# Fitting a nanobody to a mixed apolar and charged site on RsfS

The site considered here, on the ribosomal silencing factor RsfS from Alphaproteobacteria, places aromatic and aliphatic side chains beside acidic and basic ones. A binder must therefore cover apolar surface while leaving the neighbouring charges either paired or in contact with water. The structures below come from prediction, and the effects on binding are presumably reasonable estimates, but none of them is a measurement.

The target sequence is: MREYHQVILEIFVRKIFNLLKDAIINSLENDKALDVKVIDLRKKTFIADEMIIASGTSRRHIISMAEHIKENLHKRSVNVKIEGMKKSEWILIDCNNVIVNIFLPEIRSYYNLEKVWDFQIKDRIKNQENN

The starting nanobody is: DVQLVESGGGSVQAGGSLRLSCAASGRPIGFYVMAWFRQAPGKEREFVVAIRPAFDDTSYADSVKGRFTISVDNAKDTVYLQMNSLKPEDTAVYYCAARLLFLRAFGEYQYWGLGTQVTVSS

The two are predicted to dock like this:
């Protein structure tokens, strides 16, 4: 049996987490991010629910996008950890259940993070083929 | 998904220098936190230094600060450990290790080299 205030709290927390991805995507779109891609990680790893990957046009641009995500999430009582600001080629933002990656385009092509998660699907196919 | 091969170990007199290399194959080293560990006979393996090649940031154990320098050549997927002012206490097998950058769990390295011996004589 659940108390009324426990149910209300669960709904409130769920709405905050369900909207977190949308707030991040909206912030990236407002900053004119390039090639925004969302990868569902829920069936691939327990590290996070989603990974967001985006590109910017310059080091200054990707720094600004990361700062705006931090500010926008802070307004929603979500504190984030940002890595890579100094080198400013790949900025990683740990937003709890969402991990955001903002790249310079040539750096994004070099790492090809999208391919990392497709590898798990290929491994399952190989295992079924008895190899 | 990365294989690690160390080289550059050997014997040197106290006060001398050695440079270790760790060649990685499989994936770009920027996917990982790269680290050196060492183990002296009869002792537990201990952390020496780590680098995140994607972010070019480092963390050193206090016992080696100022004497050891880690660096990376991303084009060759190779990590280097420059060891200067060596002491007999630095005698150990040195291991290159890697863990995925995204893995938040503290302390577990998933990939290990076979190690290279460093011997520092008085």
């Amino acid at each position: 049996m659940r108390e009324y205030h426990q149910v209300i709290l669960e709904i409130f927390v769920r709405k905050i987490f369900n909207l977190l991805k949308d707030a991040i995507i909206n912030s990236l779109e407002n900053d004119k991010a390039l090639d925004v891609k969302v990868i569902d990680l829920r069936k691939k790893t327990f590290i996070a629910d989603e990974m967001i990957i985006a590109s910017g046009t310059s080091r200054r641009h990707i720094i600004s996008m990361a700062e705006h995500i931090k500010e926008n999430l802070h307004k929603r009582s979500v504190n984030v950890k940002i890595e890579g600001m100094k080198k400013s080629e790949w900025i990683l933002i740990d937003c709890n259940n969402v991990i955001v990656n903002i790249f310079l385009p040539e750096i994004r092509s070099y790492y090809n993070l999208e391919k990392v998660w497709d590898f798990q699907i290929k491994d399952r196919i190989k295992n079924q083929e008895n190899n | 998904d990365v294989q690690l091969v160390e080289s550059g170990g050997g014997s040197v007199q106290a006060g001398g220098s050695l440079r270790l290399s760790c060649a990685a194959s499989g994936r770009p080293i920027g996917f990982y936190v790269m680290a050196w560990f060492r183990q002296a006979p009869g002792k537990e393996r201990e952390f020496v230094v780590a680098i995140r090649p994607a972010f070019d940031d480092t963390s050193y154990a206090d016992s080696v600060k100022g004497r050891f320098t880690i660096s990376v050549d991303n084009a060759k997927d190779t990590v280097y450990l420059q060891m200067n002012s060596l002491k007999p206490e630095d005698t150990a097998v040195y291991y290159c290790a890697a863990r995925l950058l995204f893995l938040r769990a503290f302390g577990e390295y998933q990939y290990w080299g076979l190690g290279t011996q460093v011997t520092v004589s008085s």

Both chains are numbered sequentially, without an antibody numbering scheme. In the starting model, CDR1 rests on the target's helical residues Y110, Y111 and V116. CDR2 meets target E83, K87 and W90, while CDR3 covers the apolar patch around target M51, W90 and L92 and reaches D94. All mutations are in the binder, and each mutant is built on and compared with the reference, the best design up to that point.

## 1. G30N/P53N

G30 in CDR1 only grazes target W90 and Y111, and P53 in CDR2 makes a backbone hydrogen bond to target K87. After G30N/P53N, predicted binding remains comparable, and the starting design stays the reference. In a shifted pose, N30 hydrogen-bonds to target Y110 and lies against Y111, but N53 loses the bond to K87 and binder P28 leaves Y110. These gains and losses may cancel.

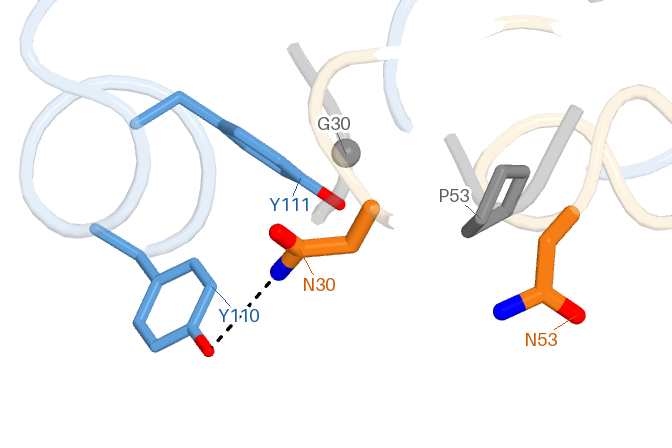
G30N/P53N near target Y110 and Y111, with old side chains in gray, new ones in orange and target residues in blue. These views use one predicted model apiece and draw its polar contacts as dashes; the text follows the consensus of the predictions, so the two can differ.

## 2. D56N

D56 in CDR2 makes only marginal contact with target K87. Should the binder carry D56N, its predicted affinity falls sharply. The model finds no reliable placement for this mutant. Since asparagine keeps the size of aspartate but lacks its charge, attraction to the nearby lysine may matter more than the slight contact suggests.

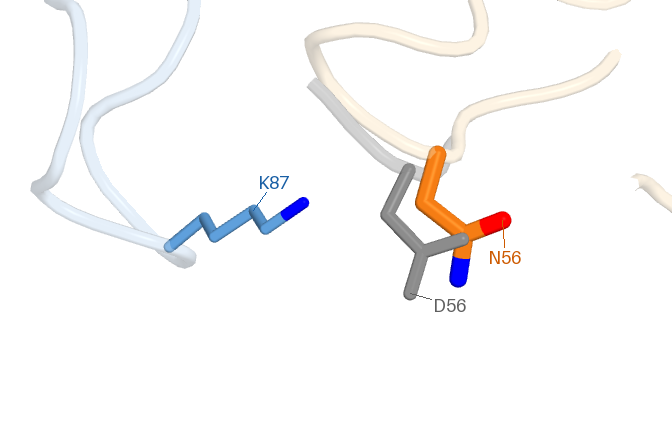
D56N and target K87.

## 3. G30N

G30, at the edge of target W90 and Y111, is now mutated alone. The modelled interface is much worse than that of the reference, and no dependable pose emerges. Glycine may supply a backbone conformation or clearance that asparagine cannot. The tolerance seen in mutant 1 apparently depends on the accompanying P53N.

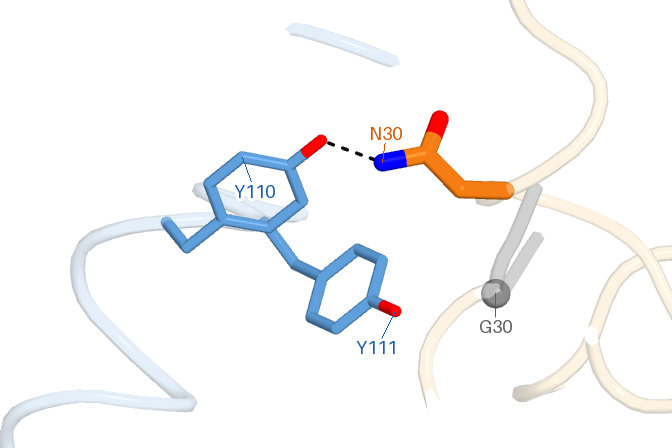
G30N with target Y110 and Y111.

## 4. L103T

L103 in CDR3 brushes target I47. Predicted binding deteriorates greatly after L103T, and the complex cannot be modelled with confidence. So light a contact does not explain the loss, although a smaller, polar, β-branched residue could alter the shape of the loop.

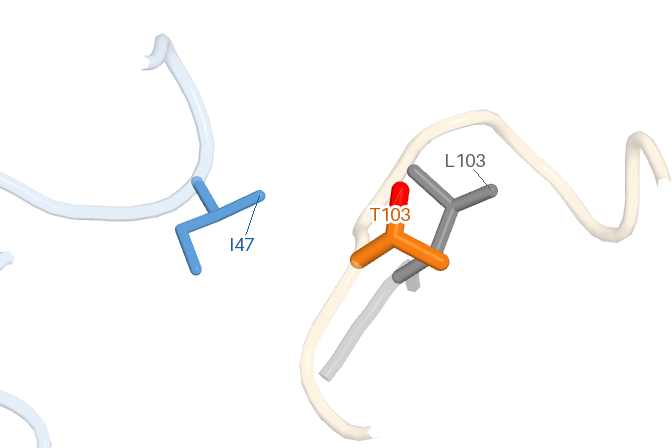
L103T beside target I47.

## 5. F31L/P53E

F31 in CDR1 lies against target Y111 and V116, while the backbone of P53 bonds to target K87. With F31L/P53E, affinity is expected to rise substantially, and this mutant becomes the reference. L31 keeps the contact with Y111, and E53 adds a salt bridge to K87 while preserving the backbone bond. Binder F102 also shifts from target I47 and L92 toward V116. A better fit at position 31 and the new charge pair are both plausible causes, and this mutant cannot separate them.

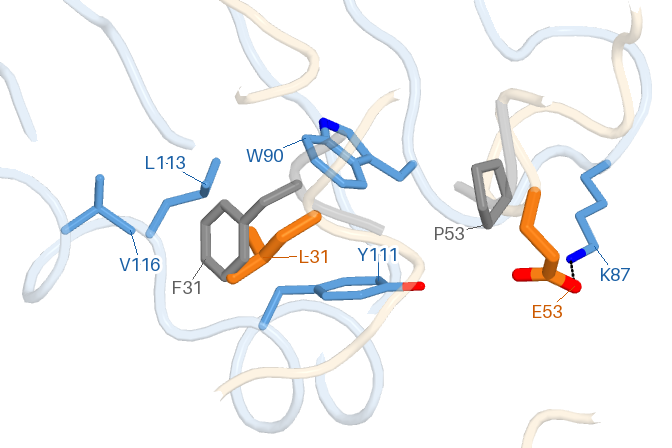
F31L/P53E among target K87, W90, Y111, L113 and V116.

## 6. E53W

E53 holds target K87 through both its backbone and its carboxylate. The E53W interface is predicted to be better than that of the reference, and the mutation is carried forward. W53 retains the backbone bond, binder D56 takes over the salt bridge to K87, and binder L100 gains contact with target W117. An acid at position 53 is thus dispensable. The indole shows no packing contact of its own, so its benefit may be indirect.

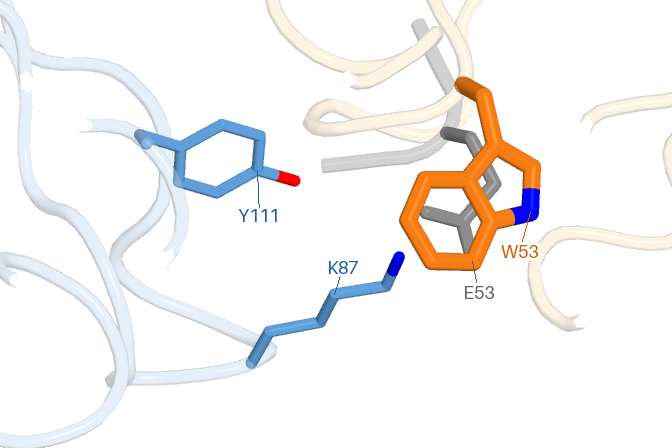
E53W with target K87 and Y111.

## 7. L31P/R104D

L31 touches target Y111 and V116 in the current reference. R104 in CDR3 forms a salt bridge with target D94 and hydrogen bonds to the backbone of target I47 and N96. Computed binding deteriorates severely after L31P/R104D, leaving no credible pose. Aspartate would face a like charge at D94, and proline would constrain the CDR1 backbone, so either could be responsible.

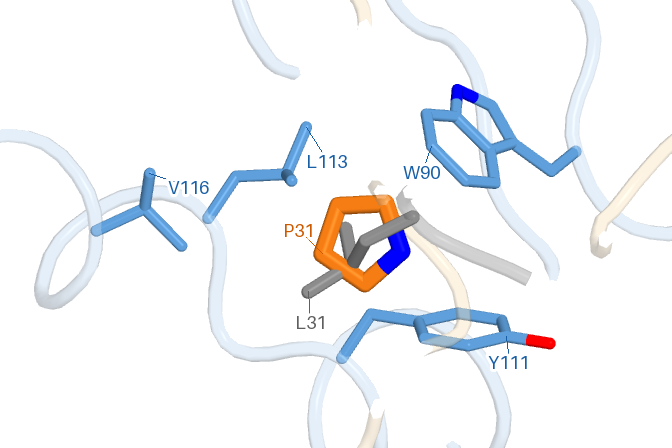
The L31P mutation with target W90, Y111, L113 and V116.

## 8. R52Y/F102Y

R52 in CDR2 pairs with target E83, and F102 in CDR3 sits among target M51, W90, I99, L113 and W117. Should the binder carry R52Y/F102Y, its expected affinity drops steeply. Y52 touches E83 but cannot form a salt bridge, and Y102 hydrogen-bonds to target N101 while leaving W90 and L113. The pose moves, and binder W53 and D56 lose their bonds to target K87. The missing charge, the added hydroxyl in an apolar patch, or both may be at fault.

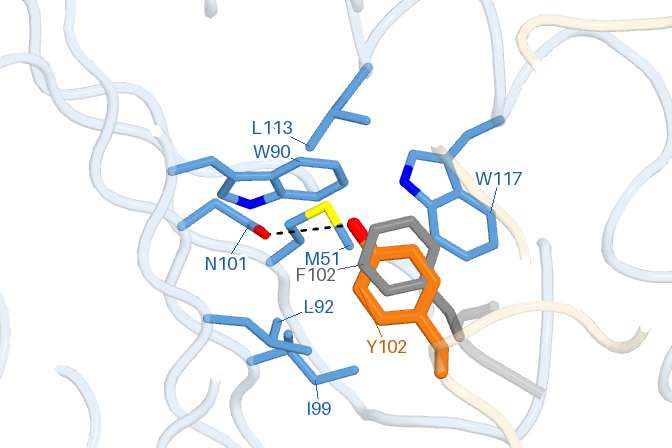
The F102Y mutation among target M51, W90, L92, I99, N101, L113 and W117.

## 9. R52K

R52, the partner of target E83, is here mutated alone. The modelled R52K interface is about equal to that of the reference, and the mutation is not retained. Lysine preserves the salt bridge, although binder D56 loses its own with target K87. A positive charge appears sufficient at position 52, with no need for the guanidinium group.

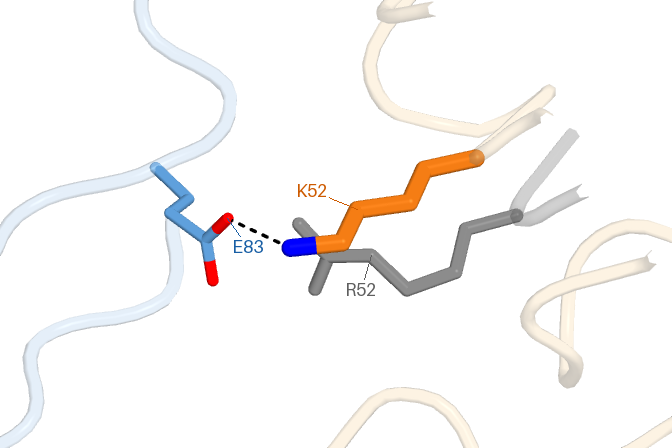
R52K opposite target E83.

## 10. F102R

F102 occupies the patch formed by target M51, W90, I99, L113 and W117. Predicted binding is far weaker after F102R, and the model cannot settle on a pose. Burying a charged group among these apolar side chains would probably cost hydration with little in return.

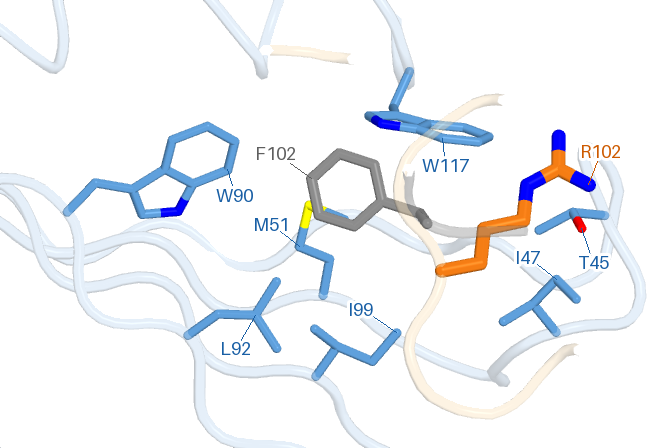
F102R with target I47, M51, W90, L92, I99 and W117.

## 11. L31Y

L31 rests on target Y111 and V116. With L31Y, affinity is predicted to fall. Tyrosine keeps both contacts, reaches target L113 and hydrogen-bonds to the backbone of Y111. However, the binder shifts, pulling its P28 off target Y110 and Y111 and breaking the bond from its W53 to target K87. The larger ring seems to gain local contacts at the expense of the overall fit.

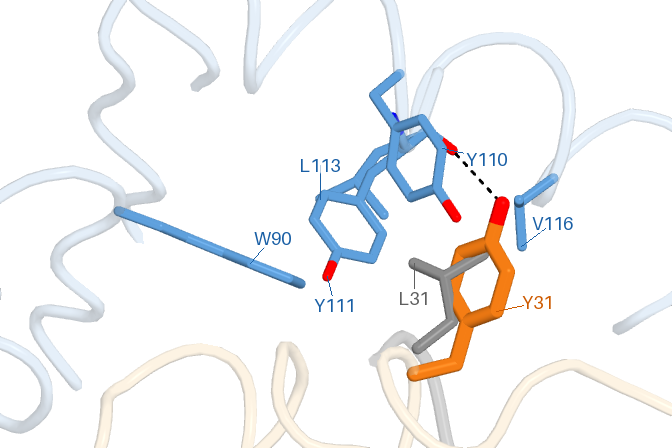
L31Y with target W90, Y110, Y111, L113 and V116.

## 12. R104K

R104 engages target D94 and the backbone of target I47 and N96. The R104K interface is predicted to match that of the reference, which keeps its arginine. K104 maintains the salt bridge but loses the hydrogen bonds to the backbone, suggesting that the charge pair is the more important interaction.

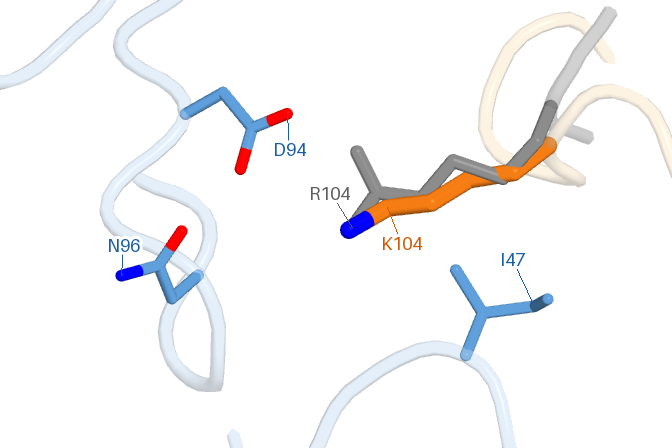
R104K with target I47, D94 and N96.

## 13. R27Y/G30N

R27 in CDR1 lies against target K115, and G30 skims target W90 and Y111. Modelled binding deteriorates markedly after R27Y/G30N. In an altered pose, Y27 meets target V116 and I125 and N30 meets Y111, while binder P28 loses both target tyrosines and binder W53 loses its bond to K87. The result of G30N alone makes it a likely contributor, but the effect of R27Y remains unknown.

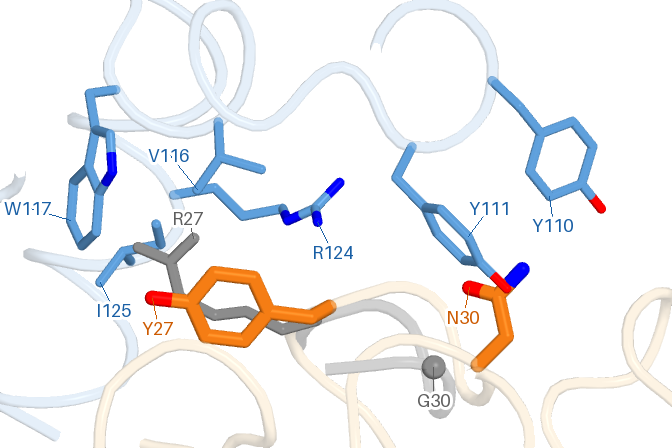
R27Y/G30N, with the old binder superposed on the new pose, near target Y110, Y111, V116, W117, R124 and I125.

## 14. L31G

L31 provides apolar contact with target Y111 and V116. Should the binder carry L31G, a large fall in affinity is expected. Glycine scarcely reaches the target, and in CDR3, F102 loses target W90 and L100 loses target W117. Together with L31Y, this suggests that position 31 needs enough bulk to support the interface but not so much that it displaces the binder.

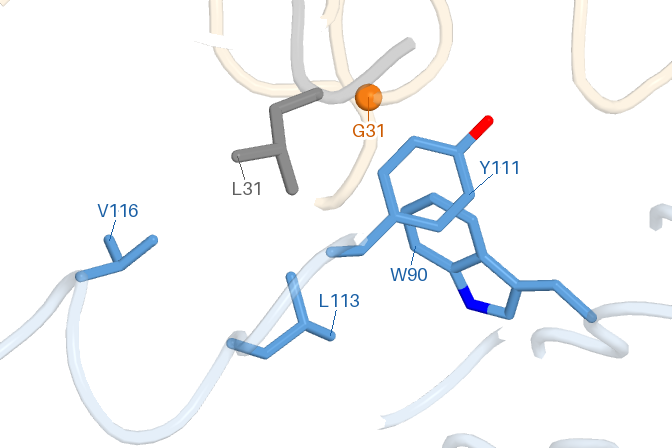
L31G with target W90, Y111, L113 and V116.

## 15. P28V

P28 in CDR1 packs against target Y110 and Y111. The computed P28V interface is worse than that of the reference. Valine touches the same tyrosines, so the local contacts do not explain the decline. Elsewhere, the salt bridge from binder D56 to target K87 is lost, and binder D1 approaches the like charge of target D123. Proline's rigidity may help to position the loop.

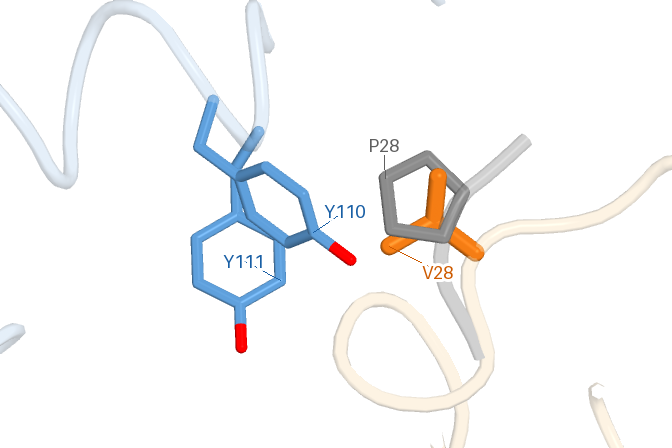
P28V against target Y110 and Y111.

## 16. R27D/P28A

R27 contacts target K115, and P28 contacts target Y110 and Y111. After R27D/P28A, predicted binding deteriorates sharply and no convincing pose remains. Losing the proline ring could loosen CDR1, in keeping with P28V, but the effect of the charge reversal cannot be separated from it.

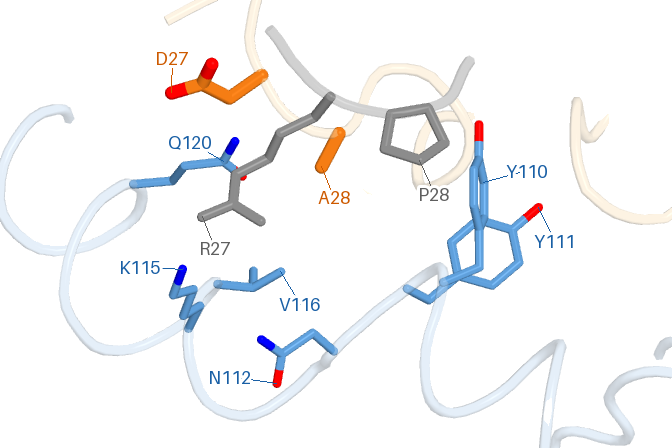
R27D/P28A with target Y110, Y111, N112, K115, V116 and Q120.

## 17. R52K/L101I

R52 forms its salt bridge with target E83, and L101 in CDR3 lies on target W90. With R52K/L101I, predicted affinity rises, and this mutant becomes the reference. K52 both packs against and pairs with E83, while I101 stays on W90. Binder D56 exchanges its salt bridge to target K87 for packing there and a backbone hydrogen bond to target K86. Because R52K alone is neutral on the same reference, the gain probably comes from L101I or from the combination. The β-branched isoleucine may seat the loop better on the indole.

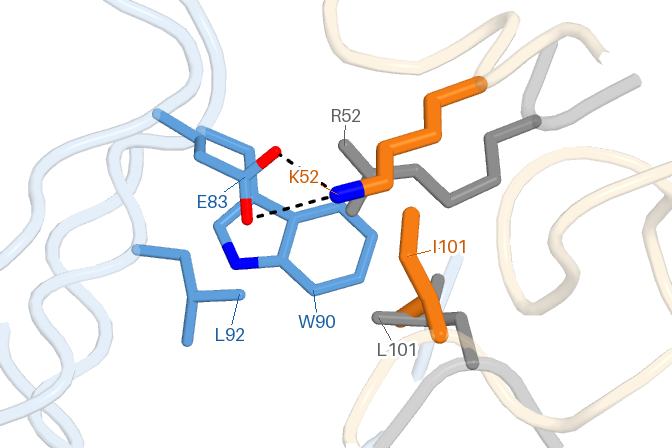
R52K/L101I with target E83, W90 and L92.

## 18. G30N/K52R

G30 has little contact with target W90 and Y111, and K52 pairs with target E83. The G30N/K52R interface is predicted to be much worse than that of the reference, and neither mutation is kept. R52 maintains the salt bridge and N30 touches Y111, but binder P28 again leaves target Y110 and Y111, and binder W53 loses its bond to K87. Given the earlier equivalence of arginine and lysine, G30N is the likelier cause.

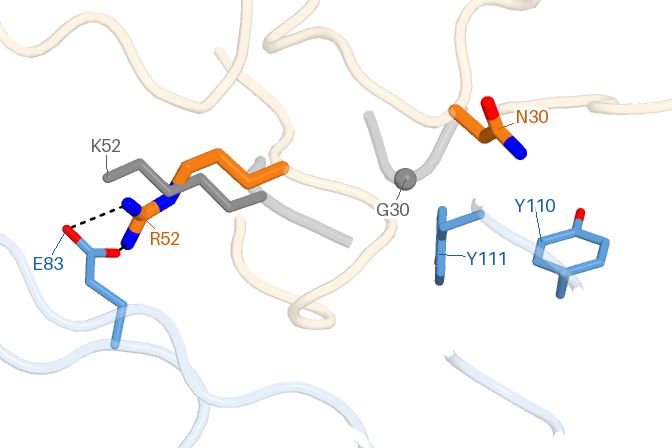
G30N/K52R with target E83, Y110 and Y111.

## The resulting design and the preferences of the site

The best design is mutant 17, which carries F31L/R52K/P53W/L101I relative to the start. It is predicted to bind far better than the starting nanobody, and its interface is modelled with confidence.

Its sequence is: DVQLVESGGGSVQAGGSLRLSCAASGRPIGLYVMAWFRQAPGKEREFVVAIKWAFDDTSYADSVKGRFTISVDNAKDTVYLQMNSLKPEDTAVYYCAARLIFLRAFGEYQYWGLGTQVTVSS

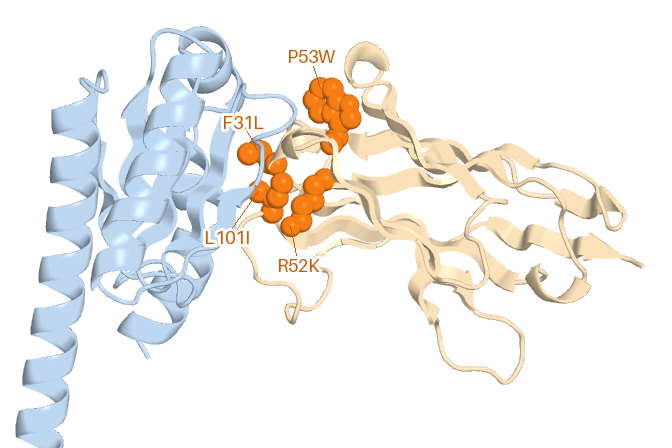
The whole final complex, with the target in pale blue, the binder in pale orange and the side chains that differ from the start as orange spheres.

The predictions favor an apolar centre, with binder F102 on the target's M51, W90, L92, I99, L113 and W117, and binder I101, A54 and F55 also covering W90. Against the target's helical face, they favor proline at binder position 28, glycine at 30 and a medium aliphatic side chain such as leucine at 31. Around this centre, they favor lysine or arginine at binder positions 52 and 104, facing target E83 and D94, and aspartate at 56, near target K86 and K87. Tryptophan does best of the residues tried at 53, where the backbone bonds to K87, and leucine is preferred to threonine at 103.

The same predictions argue against a charge at binder position 102, removal of the charge at 56, glycine or tyrosine at 31 and, in most backgrounds, asparagine at 30. Loss of the positive charge at 52 or 104 is also suspect, though tested only alongside other mutations. More generally, they disfavor new local contacts that pull binder P28 off the target's tyrosines and break the backbone bond to target K87.